Antibody Fv variants against SUS1

The target was the transcription and mRNA export factor SUS1 from Debaryomyces hansenii: MTQQQDELDQIKSQIQEHLISSGNYDIINKQLKLQLYESGWFDKVTQLANRELQENSAHDTAVSFDQLFSFVKPKAEEMVPSNIKEDVLERLKDYLDDVIQ

The starting binder was an antibody Fv: VH: QVQLQESGPGLVKPSQTLSLTCSFSGFPSITYVGIIGWIRQPSGKGLEWLAYIIWDDDKEYNPSLKSRLTISKDTSKNQVSLKITSVTAADTAVYFCARETYTGFDYWGQGTLVTVSS VL: DIQMTQSTSSLSASVGDRVTITCRASQRIIRDVAWYQQKPGKAVKLLIYYSKRLQSGVPSRFSGSGSGTDYTLTISSLQQEDFATYFCQQMFSLPWTFGQGTKLEIK

Predicted starting complex, target first:
Amino acid sequence: MTQQQDELDQIKSQIQEHLISSGNYDIINKQLKLQLYESGWFDKVTQLANRELQENSAHDTAVSFDQLFSFVKPKAEEMVPSNIKEDVLERLKDYLDDVIQ
Amino acid sequence: QVQLQESGPGLVKPSQTLSLTCSFSGFPSITYVGIIGWIRQPSGKGLEWLAYIIWDDDKEYNPSLKSRLTISKDTSKNQVSLKITSVTAADTAVYFCARETYTGFDYWGQGTLVTVSS
Amino acid sequence: DIQMTQSTSSLSASVGDRVTITCRASQRIIRDVAWYQQKPGKAVKLLIYYSKRLQSGVPSRFSGSGSGTDYTLTISSLQQEDFATYFCQQMFSLPWTFGQGTKLEIK
């Protein structure tokens, strides 16, 4: 299990490095960001963060950025529309198919 | 319903600065707008991308024109502006603004003709 | 810069014809191609993106295909309203670039 996970992590790192050096990482990240903007995802995540801050203020509890981030991140990831995830995965698959040949 | 409309001077003399404005409406919020870009088309010729601006003020310019281009926005007026300095006859074209998404340009204005002539 | 070349500047066709318009990229662009329709006096319309995906509201008679450097737009049964100029565009790397256009005329 650890050896298989180490091999997977090495493959992921090599793919990421190739995407970055080719400029494709930045383009895919821009496309993802634009899809998230268009879907209203940023507005929804902002509302989530504001509700958490208001709830902690009502209990006189100070919230650090790290605590807020840990609360918001998994929920924000769940809020990503499935069609956006599918689009990004297709683009990555097409890139890998082209590079690996 | 989403609408974009260009406005411009119609006629500009050589060496002057061409100023264009894109007015947009019908988006739920400014973050839904995302990116506004400018594209031009000289008579009987193809389309040339000029620049885009993101609502967070990130910008990109066509490298062949970068030294003469300035793009800016005014979110309070729902407007994006483009300036092209030191114009010549080669800048005569129909100028379009368009919303860019991950798919390309999905909403376009009708275009505004700008003629550079003495 | 990636050049997009539409080798045919005009095509003549009749209503009901199957029409294919081609576009070649100067390098591999991994299907990140969009197709547009332009008519005089009307706003440009996005038809196809990512080589083969149909934009919302576009009739199903439009389709796209291709990979690597070679891409096509197909109109399966030409309608009267389809006489227009068609452009391809790459969204693979900046600057964005367009083909020169292919004008589809009535025969």
């Amino acid at each position: 299990m650890t050896q298989q996970q180490d091999e997977l992590d090495q493959i992921k790192s090599q793919i990421q490095e190739h995407l970055i050096s080719s400029g494709n990482y930045d383009i895919i990240n821009k496309q993802l960001k634009l899809q998230l903007y268009e879907s209203g995802w940023f507005d929804k995540v902002t509302q989530l963060a504001n509700r958490e801050l208001q709830e902690n203020s009502a209990h006189d509890t100070a919230v650090s950025f790290d605590q807020l981030f840990s609360f918001v991140k998994p929920k924000a990831e769940e809020m990503v529309p499935s069609n956006i995830k599918e689009d990004v995965l297709e683009r990555l698959k097409d890139y890998l198919d082209d590079v690996i040949q | 319903q989403v609408q974009l409309q260009e406005s411009g001077p119609g006629l500009v003399k050589p060496s002057q600065t061409l100023s264009l404005t894109c007015s947009f409406s019908g988006f739920p919020s400014i973050t839904y707008v995302g990116i506004i870009g400018w594209i031009r088309q000289p008579s009987g010729k193809g389309l040339e991308w000029l620049a885009y601006i993101i609502w967070d003020d990130d910008k990109e310019y066509n490298p062949s024109l970068k030294s003469r281009l300035t793009i800016s926005k005014d979110t309070s007026k729902n407007q994006v502006s483009l300036k092209i300095t030191s114009v010549t006859a080669a800048d005569t074209a129909v100028y379009f603004c368009a919303r860019e998404t991950y798919t390309g340009f999905d909403y376009w204005g009708q275009g505004t003709l700008v003629t550079v002539s003495s | 810069d990636i050049q997009m070349t539409q080798s045919t500047s005009s095509l003549s066709a009749s209503v009901g014809d199957r029409v294919t318009i081609t576009c070649r990229a100067s390098q591999r662009i991994i299907r990140d191609v969009a197709w547009y329709q332009q008519k005089p006096g009307k706003a440009v319309k996005l038809l196809i993106y990512y080589s083969k995906r149909l934009q919302s509201g576009v009739p199903s008679r439009f389709s796209g295909s291709g990979s690597g450097t070679d891409y096509t737009l197909t109109i399966s049964s030409l309608q009267q309203e389809d006489f227009a100029t068609y452009f391809c565009q790459q969204m693979f790397s900046l600057p964005w670039t367009f083909g020169q256009g292919t004008k589809l005329e009535i025969k």

Binder residues carry the prefix H: for the heavy chain or L: for the light chain, and target residues carry none. Numbering is sequential along each chain. Every structure and every effect on binding described here came from computation rather than experiment.

The site was mostly helical. Along one stretch, the heavy chain laid side chains against Q31, L34, Q35 and Y37, with salt bridges from H:E100 to K30 and from H:R99 to E38, and hydrogen bonds from CDR-H1 to D43. The light chain reached N24 and covered a second, largely acidic stretch, where its arginines met D87, E90, D94 and D98, while L:D32 paired with R91. Each mutant was compared with the parent sequence, meaning the best design up to that point.

1. The first mutant, H:W55V + L:F92Y, left predicted affinity about the same. In CDR-H2, valine still rested against Y37, as the much larger tryptophan had. In CDR-L3, tyrosine kept the ring contact with N24 and added a hydrogen bond to it. Hydrogen bonds appeared elsewhere too, yet brought no net benefit, and the parent sequence stayed.

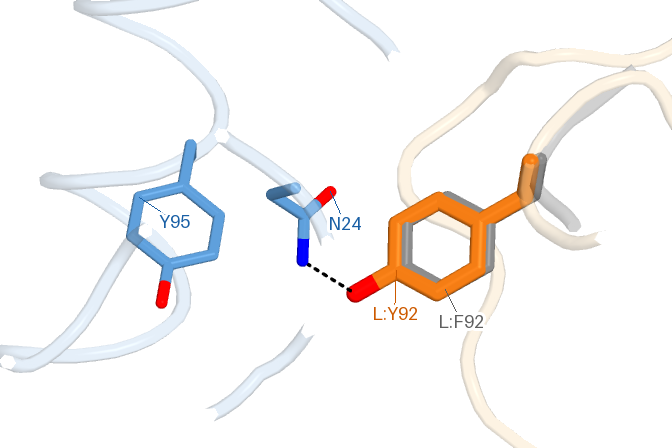
L:F92Y is shown near N24 and Y95, with the old side chain in gray, the new one in orange and target residues in blue. Only one of the repeated predictions is pictured each time, with dashes for its possible hydrogen bonds; some don't hold up in repeat predictions, and the text doesn't count them.

2. With L:R28H + L:W96Q, the modelled interaction got stronger. In CDR-L1, histidine exchanged the arginine's salt bridge to D98 for a hydrogen bond. In CDR-L3, tryptophan had only grazed I27 and K30, and glutamine grazed just K30. Nearby, L:F92 settled onto I27, although H:W55 lost its packing on Y37. Removing a bulky, little-used ring may have let the loop sit better, but neither replacement was tested alone. Both entered the parent sequence.

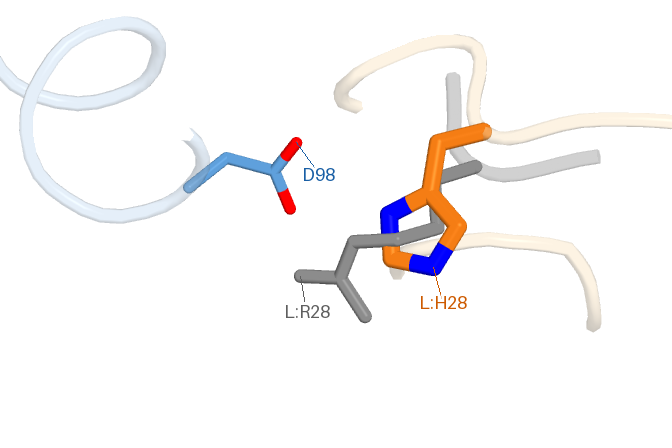
L:R28H is shown beside target residue D98.

3. Next came H:T31S + L:H28R, and predicted affinity decreased. In CDR-H1, serine preserved the hydrogen bond to D43 but lost threonine's packing against Y37 and F42. The restored arginine regained its D98 salt bridge and hydrogen-bonded to Q101. Threonine's methyl group may have mattered beside those aromatic rings, or histidine may have suited L:28 better. Neither replacement was kept.

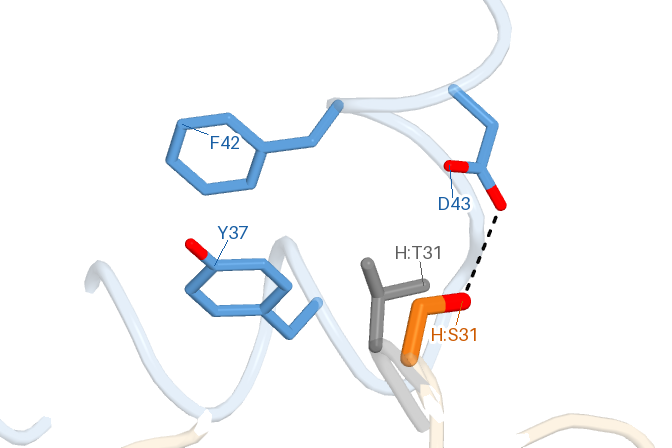
H:T31S is shown with target residues Y37, F42 and D43.

4. H:I35M + H:Y102T made the modelled interaction weaker. In the parent sequence, H:I35 of CDR-H1 lay against L34, and H:Y102 of CDR-H3 against Q35. The mutant could not be placed reliably on the target, so there were no new contacts to interpret. Loss of the broad tyrosine ring was one possible cause, and the pair was dropped.

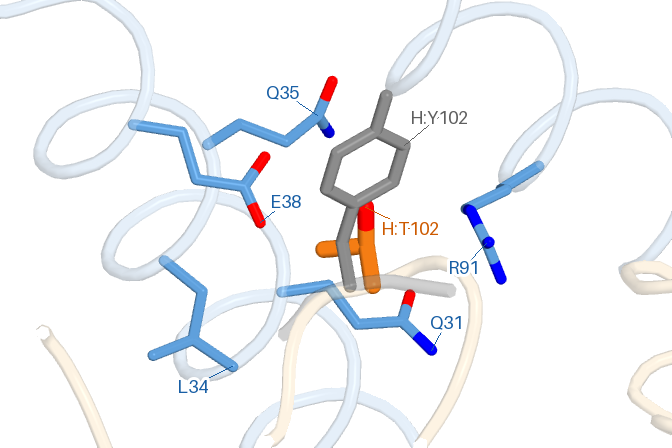
H:Y102T is shown with target residues Q31, L34, Q35, E38 and R91.

5. For H:S29N + L:F92Y, predicted affinity decreased. Asparagine turned a marginal CDR-H1 contact with D43 into a hydrogen bond, and tyrosine bonded to N24 while staying against N24 and I27. However, H:T31 came away from Y37 and F42, and H:Y32 lost its hydrogen bond to E38. That rearrangement may have cost more than the new bonds returned. The parent sequence was retained.

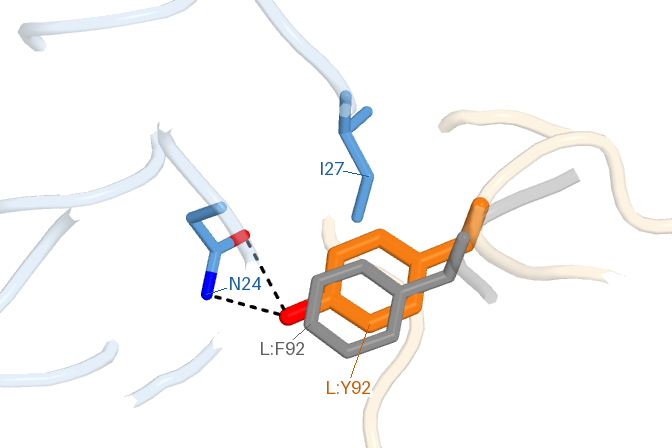
L:F92Y is shown with target residues N24 and I27.

6. The combination H:Y32Q + H:E100I + L:H28R gave a weaker modelled interaction. Beforehand, H:Y32 had packed against and hydrogen-bonded to E38, H:E100 had paired with K30, and L:H28 had bonded to D98. No trustworthy arrangement of the new complex emerged, so contacts could not explain the result. None of these replacements was carried forward from this mutant.

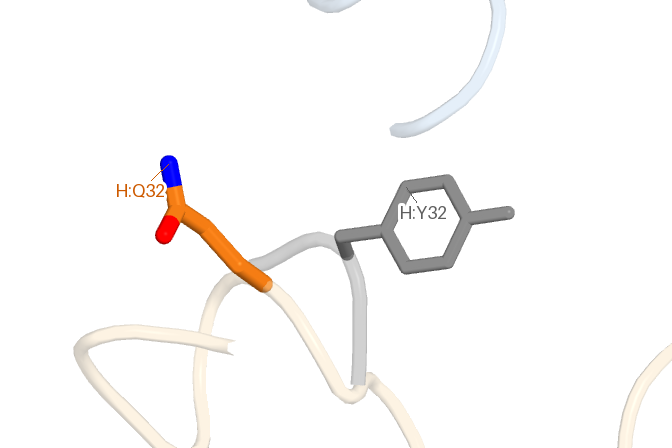
H:Y32Q is shown with the old binder overlaid on the new pose and no target residue near enough to draw.

7. When H:K59E + H:E100L + H:Y102F was tried, predicted affinity decreased. Position H:59 in CDR-H2 had no stable target contact with either charge. In CDR-H3, leucine gave up the K30 salt bridge for nonpolar contact with L34, while phenylalanine stayed against Q35. Hydrogen bonds from CDR-H1 to D43 and E38 also disappeared. A less polar CDR-H3 may have suited this charged surface poorly, and the mutant was set aside.

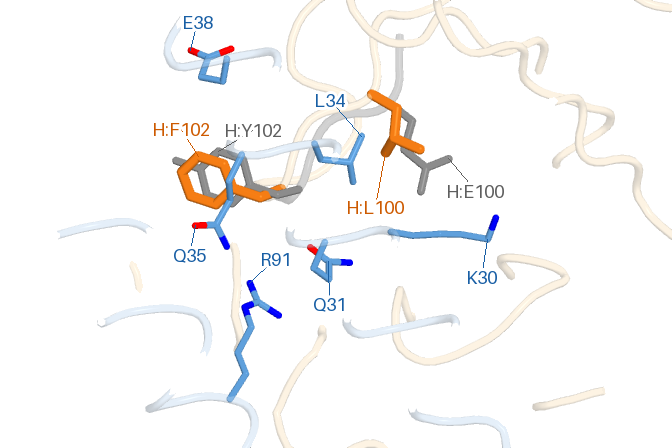
H:Y102F and H:E100L are shown with target residues K30, Q31, L34, Q35, E38 and R91.

8. The single replacement L:I30F made the modelled interaction much stronger. Isoleucine in CDR-L1 had rested against D94 and Y95, whereas phenylalanine reached N24, Y95 and D98. The larger ring thus spanned both stretches of the site, and plausibly filled the space between them better. L:H28 gained packing against D98 and L:F92 against G23, although L:R31 lost its salt bridge to D94. This mutant became the parent sequence.

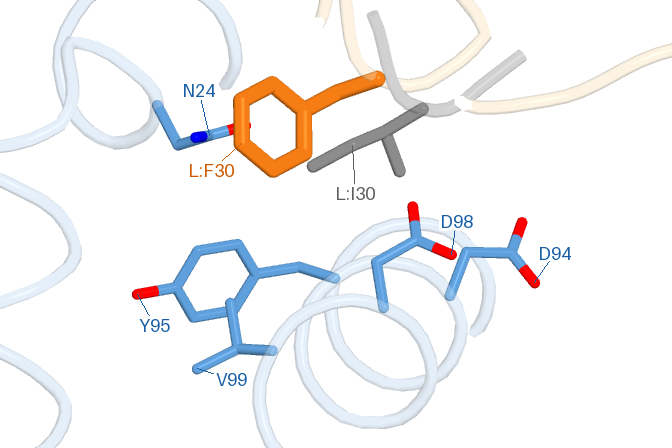
L:I30F is shown with target residues N24, D94, Y95, D98 and V99.

9. After H:Y32Q + H:I35E + L:F92Y, predicted affinity was essentially unchanged. Glutamine gave up packing on E38 and S39, stayed against G40 and hydrogen-bonded to the E38 backbone. Glutamate traded contact with L34 for a salt bridge to K30, and tyrosine again bonded to N24. Meanwhile, L:F30 shifted away from N24 and picked up V99. Gains and losses may have cancelled, and the parent sequence stood.

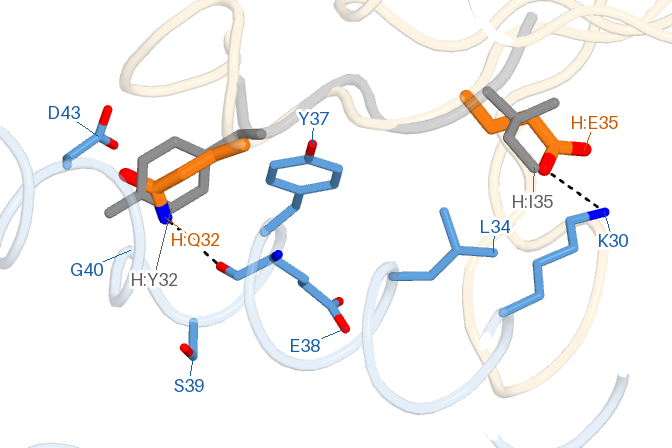
H:Y32Q and H:I35E are shown with target residues including K30, L34, E38, S39 and G40.

10. H:I54D + L:R53K left the modelled interaction about as strong as before. In CDR-H2, isoleucine had only skimmed K33 and Y37, while aspartate formed a salt bridge to K33. In CDR-L2, lysine kept the bridge to E90 but lost the one to D87, along with arginine's unfavorable closeness to R91. These electrostatic exchanges may have balanced out. Neither replacement was adopted.

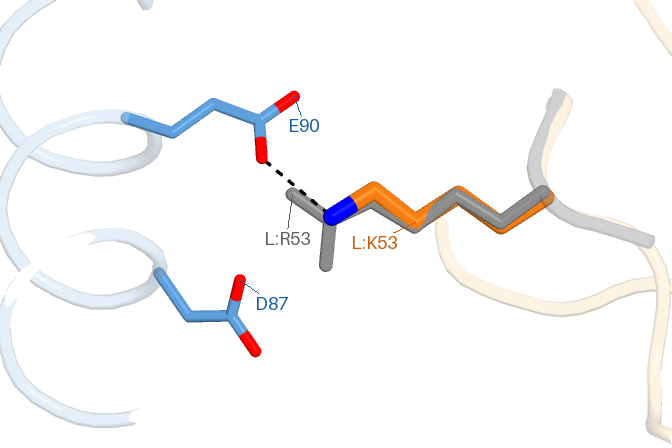
L:R53K is shown with target residues D87 and E90.

11. With L:R31Y alone, predicted affinity decreased. This CDR-L1 arginine had lain against D94, hydrogen-bonded to its backbone and formed a salt bridge with D98. Tyrosine touched both aspartates and hydrogen-bonded to D98, but carried no charge. The likely lesson was that this acidic patch preferred a positive partner, and arginine stayed.

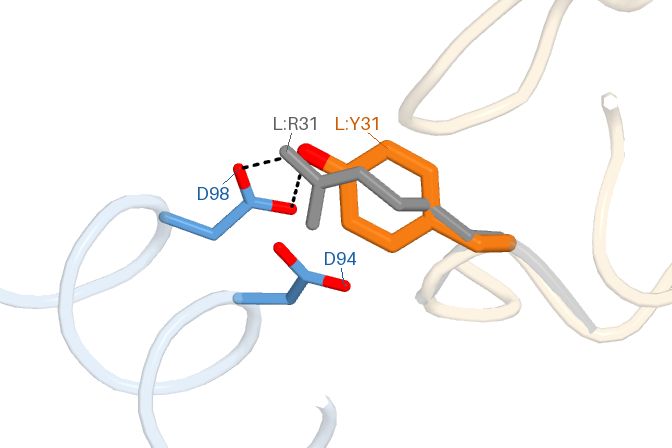
L:R31Y is shown with target residues D94 and D98.

12. H:Y102N, also on its own, made the modelled interaction weaker. Asparagine still met Q35 and reached Q31 too, but H:T101 lost its hydrogen bond to E38, and H:D58 its salt bridge to K33. An unfavorable approach of H:D106 to E38 disappeared as well, evidently without compensating. The tyrosine may have helped seat the surrounding loops, and it was retained.

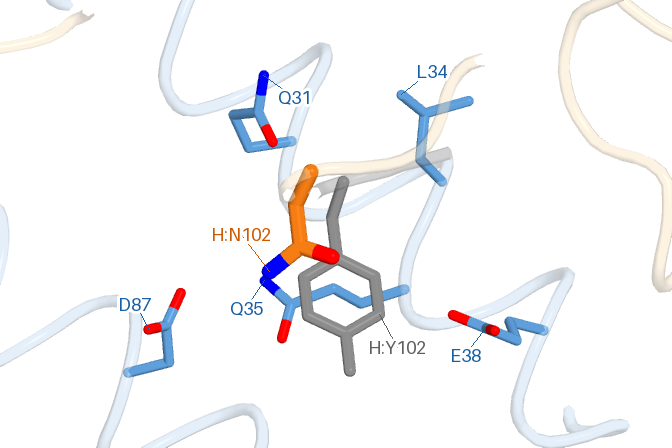
H:Y102N is shown with target residues Q31, L34, Q35, E38 and D87.

13. The pair H:T101S + L:M91L made little difference to predicted affinity. In CDR-H3, serine offered a hydroxyl just as threonine had, and kept the hydrogen bond to E38. In CDR-L3, leucine, like methionine, only brushed I27. Elsewhere, H:Y102 gained contact with E38 and H:D58 lost its bridge to K33. The similar chemistry probably explained the tolerance, and the parent sequence remained.

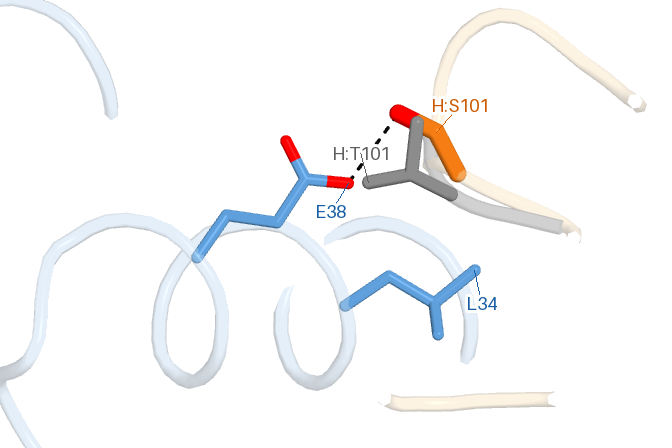
H:T101S is shown with target residues L34 and E38.

14. With H:Y32Q + H:I35R + H:D58E, predicted affinity increased. Glutamine hydrogen-bonded to the E38 backbone and lay against E38 and G40. Arginine kept isoleucine's contact with L34, and glutamate in CDR-H2 kept aspartate's salt bridge to K33. H:I54 gained packing on Y37, while H:Y52 and H:E100 lost their contacts with K30. These changes did not clearly explain the gain, and no replacement could be credited alone, particularly as H:Y32Q had appeared earlier without benefit. All three were kept.

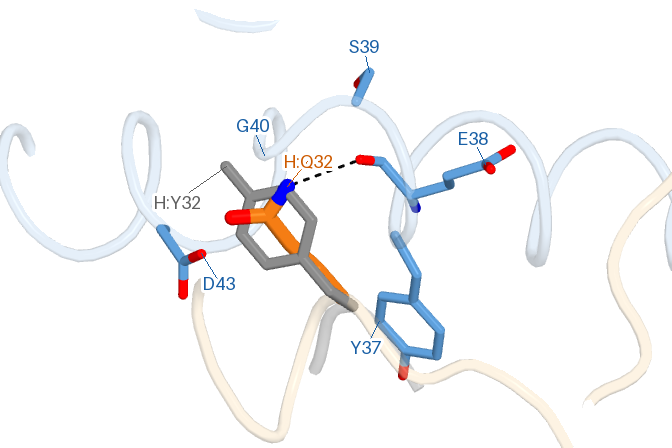
H:Y32Q is shown with target residues Y37, E38, S39, G40 and D43.

Mutant 14 was the best design overall, differing from the start by H:Y32Q + H:I35R + H:D58E + L:R28H + L:I30F + L:W96Q. Its predicted affinity was far higher than that of the starting binder, and its interface was modelled with moderate confidence.

Its sequence was: VH: QVQLQESGPGLVKPSQTLSLTCSFSGFPSITQVGRIGWIRQPSGKGLEWLAYIIWDDEKEYNPSLKSRLTISKDTSKNQVSLKITSVTAADTAVYFCARETYTGFDYWGQGTLVTVSS VL: DIQMTQSTSSLSASVGDRVTITCRASQHIFRDVAWYQQKPGKAVKLLIYYSKRLQSGVPSRFSGSGSGTDYTLTISSLQQEDFATYFCQQMFSLPQTFGQGTKLEIK

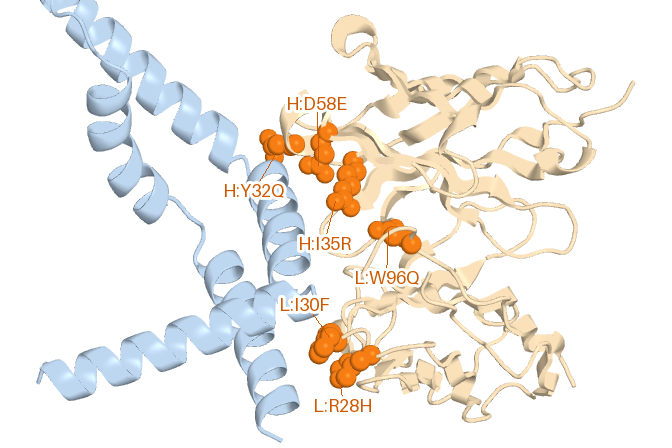
The whole final complex is shown with the target in pale blue, the binder in pale orange and side chains that differ from the start as orange spheres.

So what did this target want from a binder? On the light chain, the predictions most clearly favored an aromatic ring at L:30, near N24, and a positive side chain at L:31, facing D94 and D98. Around them, the best design kept L:D32 and L:Y50 against R91, L:R53 beside D87 and E90, and L:F92 over G23, N24 and I27. Histidine at L:28 and glutamine at L:96 were favored as a pair.

On the heavy chain, the predictions favored tyrosine at H:102 against Q35 and, less certainly, threonine at H:31 beside F42 and D43. H:Q32, H:R35 and H:E58 were favored as a set. Acidic side chains at H:56 and H:58 faced K33, nonpolar ones at H:54 and H:55 covered Y37, and H:R99 and H:T101 engaged E38.

The predictions argued against exchanging the L:31 arginine for a neutral ring or shrinking the H:102 tyrosine. Nonpolar residues at H:100 and a return to arginine at L:28 also accompanied lower predicted affinity, though only in combinations. An added hydrogen bond was no guarantee of progress: tyrosine at L:92 bonded to N24 every time, yet no mutant carrying it strengthened the modelled interaction.